The target is an FkbM-family methyltransferase from Devosia sp. YR412, possibly a single domain of it. The site spans its N-terminal segment and several loops and helices, a mixed polar and hydrophobic surface facing the second and third helices of a 93-residue minibinder.

Target sequence: MVSYSAHGEDLFVRGWLDEIGVERTSIRYFDIGGNHPSVLSNTFLFYKMGGSGVVVEPTPREADLLAAARPRDVLVRAGVAFDEQRSATLFQFEPSVYNTFDAAQAEDNFKTITELGYPIERRAAISVPLVPVMELAEQHFGDGPCHFLSIDVEGVDSLILQSIDWSRFRPWFICCERPDVAISAKILEAGYSLRCQVPHNAIFARDDVIIRQI

Starting binder: MLEDIEEKLQKLLDLLDKDDPNNDPEMFKLFYELLDILNEFYLSVGDDEDLYEALEGEEDRELFEEMERVMTKAHKYFKSRVSKYWDKRRKRR

Computed backbone of the complex, before any changes:
């Protein structure tokens, strides 16, 4: 049993989709912050099973890797917009896992990793396009289900979550960094239940796909 | 070349099990060497080709799957180390 996620998030969702009876090649995911194609990926398991989805990744190097490794996926070479801005500065490093849209977090990343003695190098900051999350949702999932939404964008997860209209976009499962009380309440009020917490992430399930209590 | 990958993977696993911060520079070097190999493999596979059908046998597929798992484990280890360092700084206020 192979997991590509940090804490088995992909395996939990796989188990629930199997219980519901979703055909593996029909699994559709929305991966906001795809990063590396396989290493610490919440969605690569489903790609290997024959599924497909939409992967949003602004970093040019990671986007090139995703395109090469995951050609069935729709790759969106952008970040996600959560306000009226349609571009943002991406602060870059080698290794790219430390890339961020937050200038203060970029400085903290560089300082922390350097103090730990790990290699880190700055790369040129770049301007990247931003696409509204609801436009992507409507464009790619308007005519079929989104089985699994994964949000993992350093520094802006809460803002993205706040920008989603859960009455219009209803993924079956949601994996995100553990949201604060207010954001959690909006998700629960939209007909979701918290199914799983792992050290850094929460997984919510839509009530009508998680079956009745005995 | 596959034997070199196996040696690097085993060395990285051994260092992860020791959990000694003095080994972090060596672990990081091995991680990036293996990441470069993995990335070059992904970039060498054609658009229409199944990733693991490009590998010539079950042993080669198992090796690359093992590499993906070990790389994930090592990356998780480094993130955990960073998180613990952050927690210690908060407690010293």

All structures and outcomes here were predicted by a model, and none was checked by experiment. Each trial was compared with the reference, the best design up to that point. Mutations were always in the binder, and the contact partners named belong to the target.

## Trial 1

p.Phe28His, p.Leu38Pro and p.Glu65Tyr were combined. Phe28 had packed against Tyr118 and Pro119, Leu38 had grazed His36, Ser38 and Val39, and Glu65 had formed a salt bridge with Lys48. The variant was a far poorer predicted binder and could not be placed reliably. Proline may have disrupted the second helix, although its effect was not isolated.

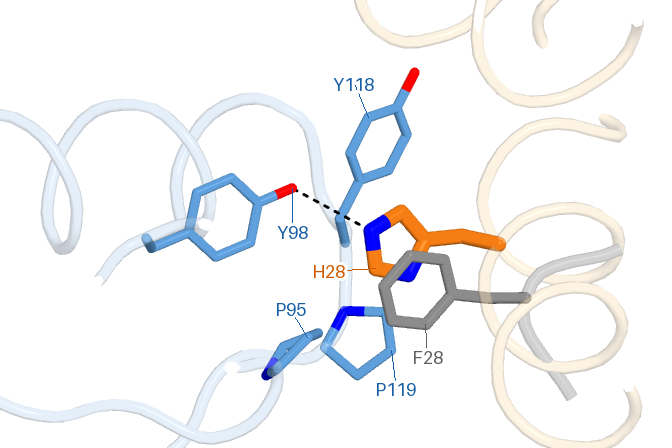
p.Phe28His near target Tyr118 and Pro119, with the old side chain gray, the new one orange and target residues blue. Throughout, dashed lines are the polar contacts of just the one model drawn; the text goes by what most predictions agree on, which may be fewer bonds.

## Trial 2

p.Ala54Met altered a loop residue with no lasting target contact. It was predicted to be tolerated, without gain. Binder Trp86 picked up packing on Thr112, but methionine itself found no partner, probably explaining the indifference. The reference stayed.

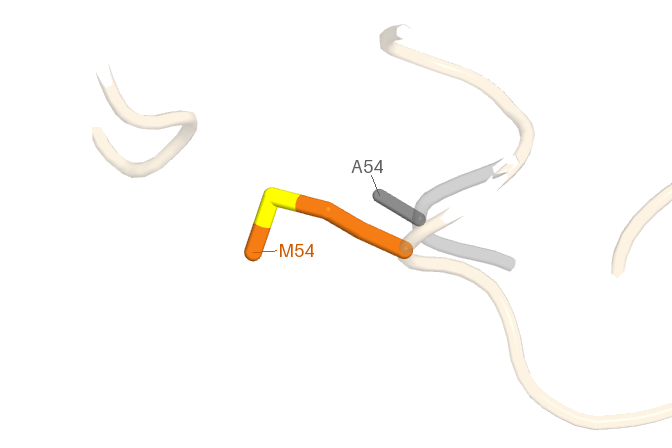
p.Ala54Met, with no target residue close enough to draw.

## Trial 3

p.Leu43Arg replaced a second-helix leucine that rested on Leu65. The mutation was predicted to be damaging, and no dependable pose emerged. A long, charged side chain probably suited this hydrophobic contact poorly.

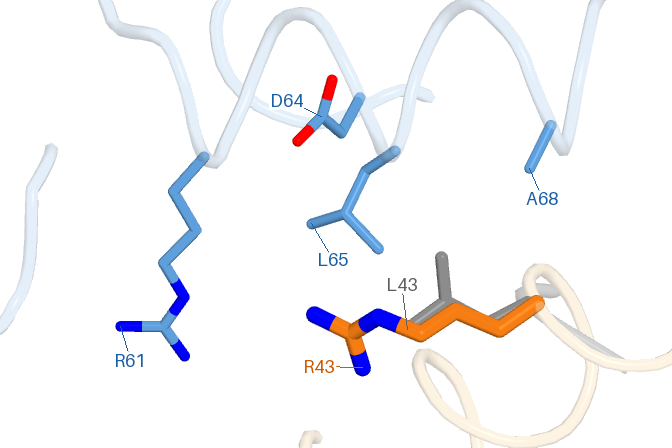
p.Leu43Arg near target Arg61, Asp64, Leu65 and Ala68.

## Trial 4

p.Asp24Met, p.Phe28Ser and p.Tyr52Asp came together. Asp24 had hydrogen-bonded to Tyr118, Phe28 had covered Tyr118 and Pro119, and Tyr52 had packed and hydrogen-bonded against Lys48. The variant performed like the reference in silico and was not kept. Met24 packed on Tyr118, Ser28 retained only Pro119, and Asp52 formed a salt bridge with Lys48, perhaps offsetting lost packing.

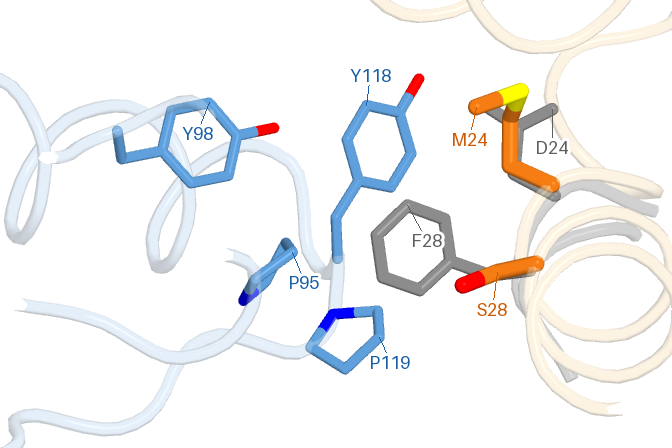
p.Phe28Ser and p.Asp24Met near target Tyr118 and Pro119.

## Trial 5

p.Tyr32Phe removed the hydroxyl from a second-helix ring lying against Pro95. Predicted binding was essentially unchanged, so the reference stood. Phenylalanine kept Pro95 and reached Pro119, suggesting that the hydroxyl was dispensable.

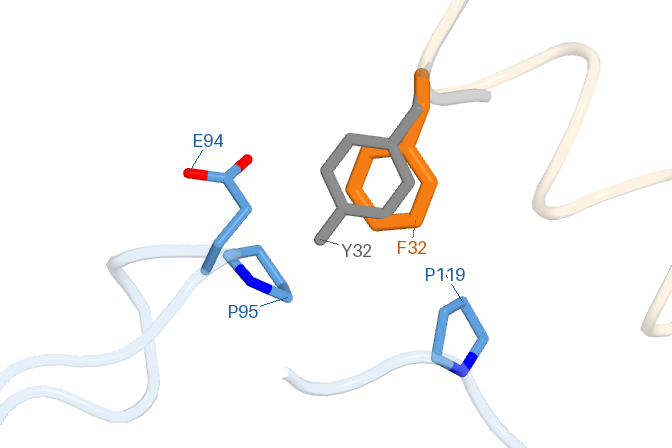
p.Tyr32Phe near target Glu94, Pro95 and Pro119.

## Trial 6

p.Phe28Leu shrank the residue on Tyr118 and Pro119, while p.Asn39Trp enlarged one that hydrogen-bonded to His36 and touched Leu65. The pair underperformed severely in silico, leaving the pose uncertain. Since serine had been accommodated at position 28, the bulky tryptophan was the likelier cause.

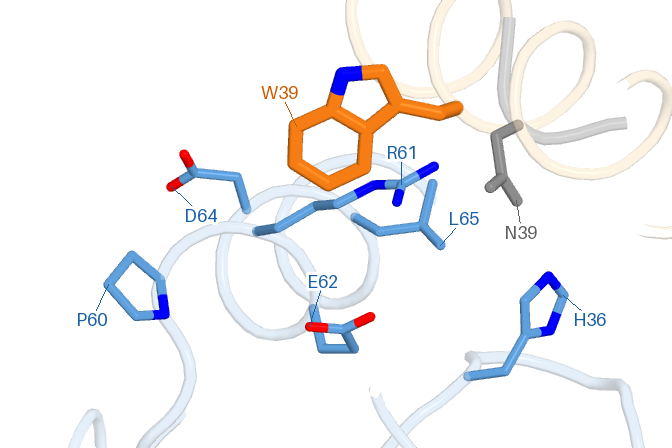
p.Asn39Trp near target His36, Arg61 and Leu65.

## Trial 7

p.Glu65Gln, p.His75Met and p.Val82Phe changed the third helix. Glu65 had paired with Lys48, His75 had sat against Val39, Leu40 and Val97, and Val82 against Ile113 and Leu116. The set was predicted to be tolerated but no better, and was dropped. Gln65 only brushed Lys48, Met75 kept histidine's partners, and Phe82 traded Ile113 for Tyr118. Gains and losses may have cancelled.

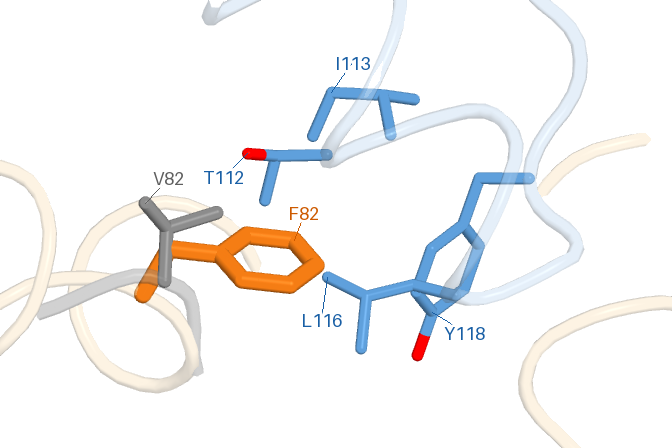
p.Val82Phe near target Ile113, Leu116 and Tyr118.

## Trial 8

p.Lys76Arg replaced a third-helix lysine that touched Ala6 and His7 and hydrogen-bonded to the Ala6 backbone. The variant was a better predicted binder and became the reference. Arginine hydrogen-bonded to Ser3 and the backbones of Ser3 and Ser5. Its guanidinium group, with several donors, probably gripped the N-terminal segment better than lysine's amine.

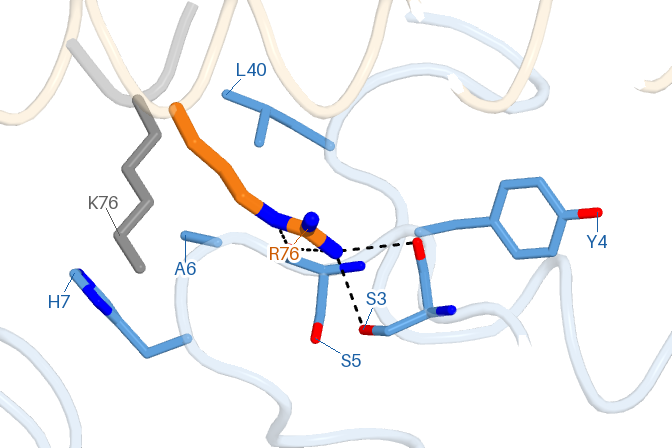
p.Lys76Arg near target Ser3, Ser5 and Ala6.

## Trial 9

p.Asp24Met, p.Asn39Tyr and p.Tyr85His replaced residues hydrogen-bonded to Tyr118, His36 and Glu115, respectively. The combination was predicted to be highly damaging and yielded no trustworthy pose. Met24 had been accommodated earlier, whereas both variants with an aromatic at position 39 had fared badly. Crowding near His36 was plausible, though unproven.

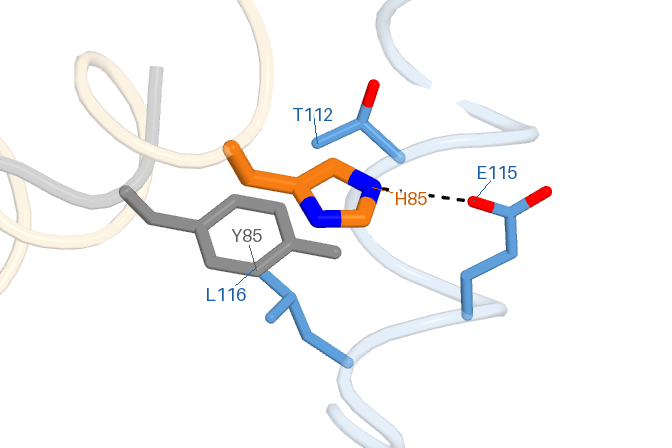
p.Tyr85His near target Thr112, Glu115 and Leu116.

## Trial 10

p.Arg69Glu and p.Lys79Leu changed third-helix residues that leaned on Val2 and Ala6, respectively. Together they outperformed the reference in silico and were carried forward. Glu69 still touched Val2, while Leu79 packed on Leu40. Replacing a charge with a hydrophobic contact may have helped, but neither mutation was tried alone.

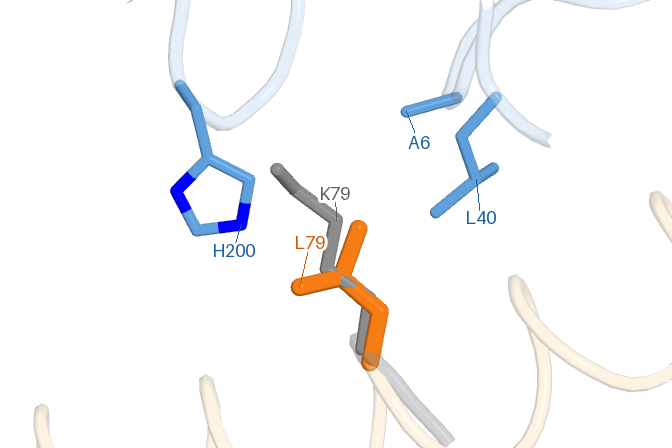
p.Lys79Leu near target Ala6, Leu40 and His200.

## Trial 11

p.Arg90Phe altered a residue near the binder's C-terminus that had no consistent partner. The result was a poorer predicted binder. Phenylalanine scarcely reached Thr112. Binder Leu51 gained packing on Phe44, but binder Asp50, Ser83 and Arg89 lost polar links to Arg72, His200 and Asp108, respectively. Those losses may have mattered, though the contacts did not explain why they occurred.

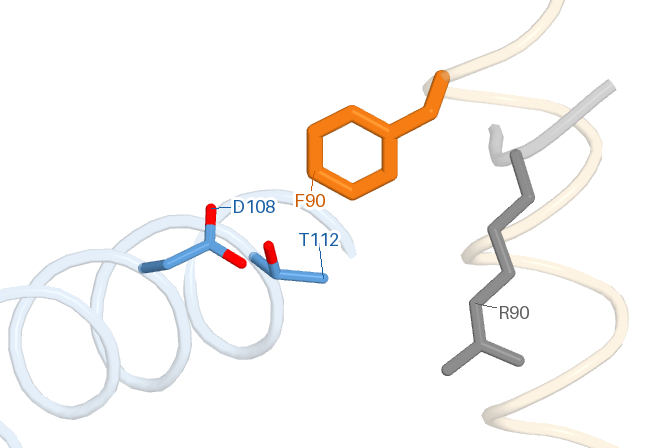
p.Arg90Phe near target Asp108 and Thr112, with the old binder overlaid on the new pose.

## Trial 12

p.Glu65Arg, p.Tyr85Ala and p.Arg89Thr were made together. Glu65 and Arg89 had formed salt bridges with Lys48 and Asp108, and Tyr85 had lain across Thr112, Glu115 and Leu116. The variant underperformed in silico. Arg65 put positive charge beside Lys48, Ala85 kept only Leu116, and Thr89 merely skimmed Thr112. Repulsion and reduced coverage of that target helix could both have contributed.

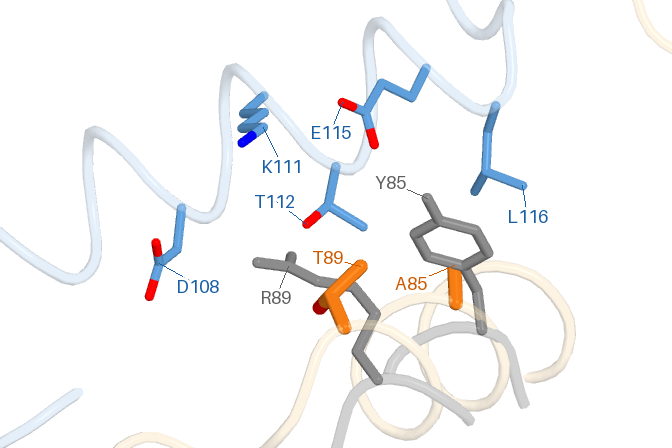
p.Tyr85Ala and p.Arg89Thr near target Asp108, Thr112, Glu115 and Leu116.

## Trial 13

p.Asp24Ala and p.Tyr85Glu replaced residues that packed and hydrogen-bonded against Tyr118 and Glu115, respectively. The pair was predicted to be damaging. Ala24 retained packing alone, and Glu85 touched Thr112 and Leu116 but sat near the like-charged Glu115. Binder Arg89 also lost its bridge to Asp108. The weakened polar network may have been responsible.

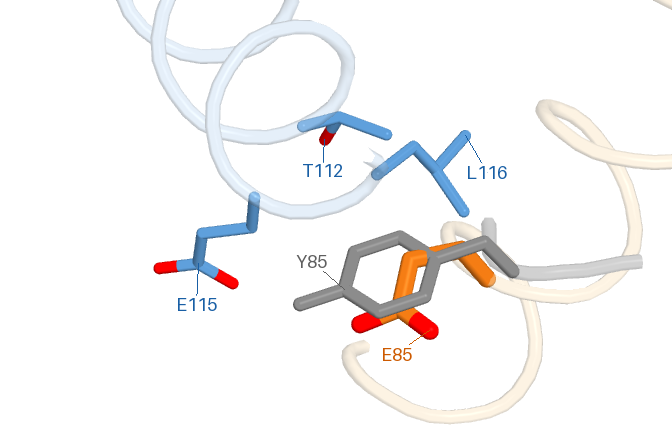
p.Tyr85Glu near target Thr112, Glu115 and Leu116.

## Trial 14

p.Met71Leu and p.His75Leu accompanied p.Tyr85Glu. Met71 had hardly reached Val39, His75 had contacted Val39, Leu40 and Val97, and Tyr85 had spanned Thr112, Glu115 and Leu116. This combination was predicted to be advantageous and became the reference.

Both leucines packed on Val39, and Leu75 also on Leu40. Glu85 kept Thr112 and Leu116, this time without close repulsion from Glu115. Binder Arg81 replaced Asp24 as the hydrogen-bond partner of Tyr118. Because Glu85 had also appeared in a poorer variant, improved hydrophobic packing by the leucines was the likelier explanation, though it was not isolated.

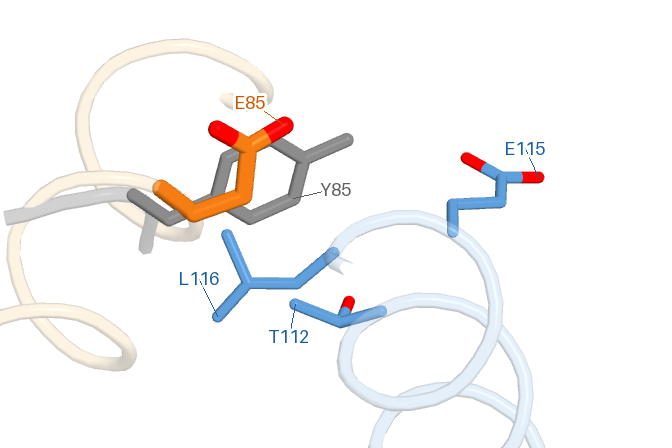
p.Tyr85Glu alongside target Thr112, Glu115 and Leu116.

## Trial 15

p.Trp86Arg was paired with p.Arg90Phe. Trp86 had hydrogen-bonded to Asp108 and Thr112 and packed on Asn109 and Thr112, while Arg90 lacked a stable partner. The variant matched the reference in silico and was not adopted. Arg86 formed salt bridges with Asp108 and Glu154, and Phe90 stayed unengaged. The new bridges may only have compensated for the lost ring or for Phe90.

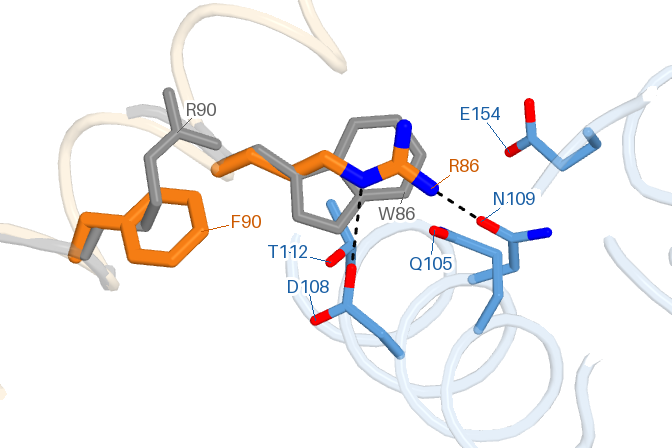
p.Trp86Arg and p.Arg90Phe near target Asp108, Asn109, Thr112 and Glu154.

## Final design and target preferences

The best design came from trial 14 and carried p.Arg69Glu, p.Met71Leu, p.His75Leu, p.Lys76Arg, p.Lys79Leu and p.Tyr85Glu. It was a far better predicted binder than the start, with a confidently modelled interface.

Final binder: MLEDIEEKLQKLLDLLDKDDPNNDPEMFKLFYELLDILNEFYLSVGDDEDLYEALEGEEDRELFEEMEEVLTKALRYFLSRVSKEWDKRRKRR

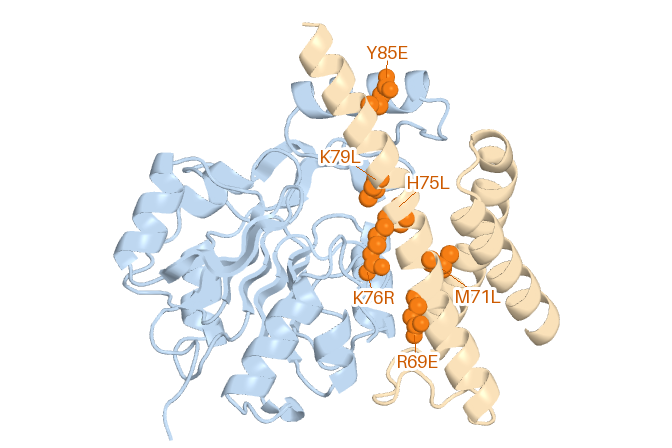
The final complex, with the target pale blue, the binder pale orange and mutated side chains as orange spheres.

The predictions favored arginine at binder position 76, donating hydrogen bonds to the target's N-terminal segment; this was the only gain traced to a single mutation. Within combinations, they favored leucines at 71 and 75 against Val39 and Leu40, and at 79, which finally rested on Tyr98. On the second helix, they favored keeping a small polar Asn39 at His36 and a hydrophobic Leu43 at Leu65. The best design also retained binder Tyr42 against His36 and Ser38, Glu65 opposite Lys48, and Val82 and Trp86 along the target helix bearing Thr112 and Leu116.

The predictions argued against arginine at 43 and phenylalanine alone at 90. Less certainly, because other mutations accompanied them, they disfavored proline at 38, aromatics at 39, positive charge facing Lys48, and shortening both 85 and 89.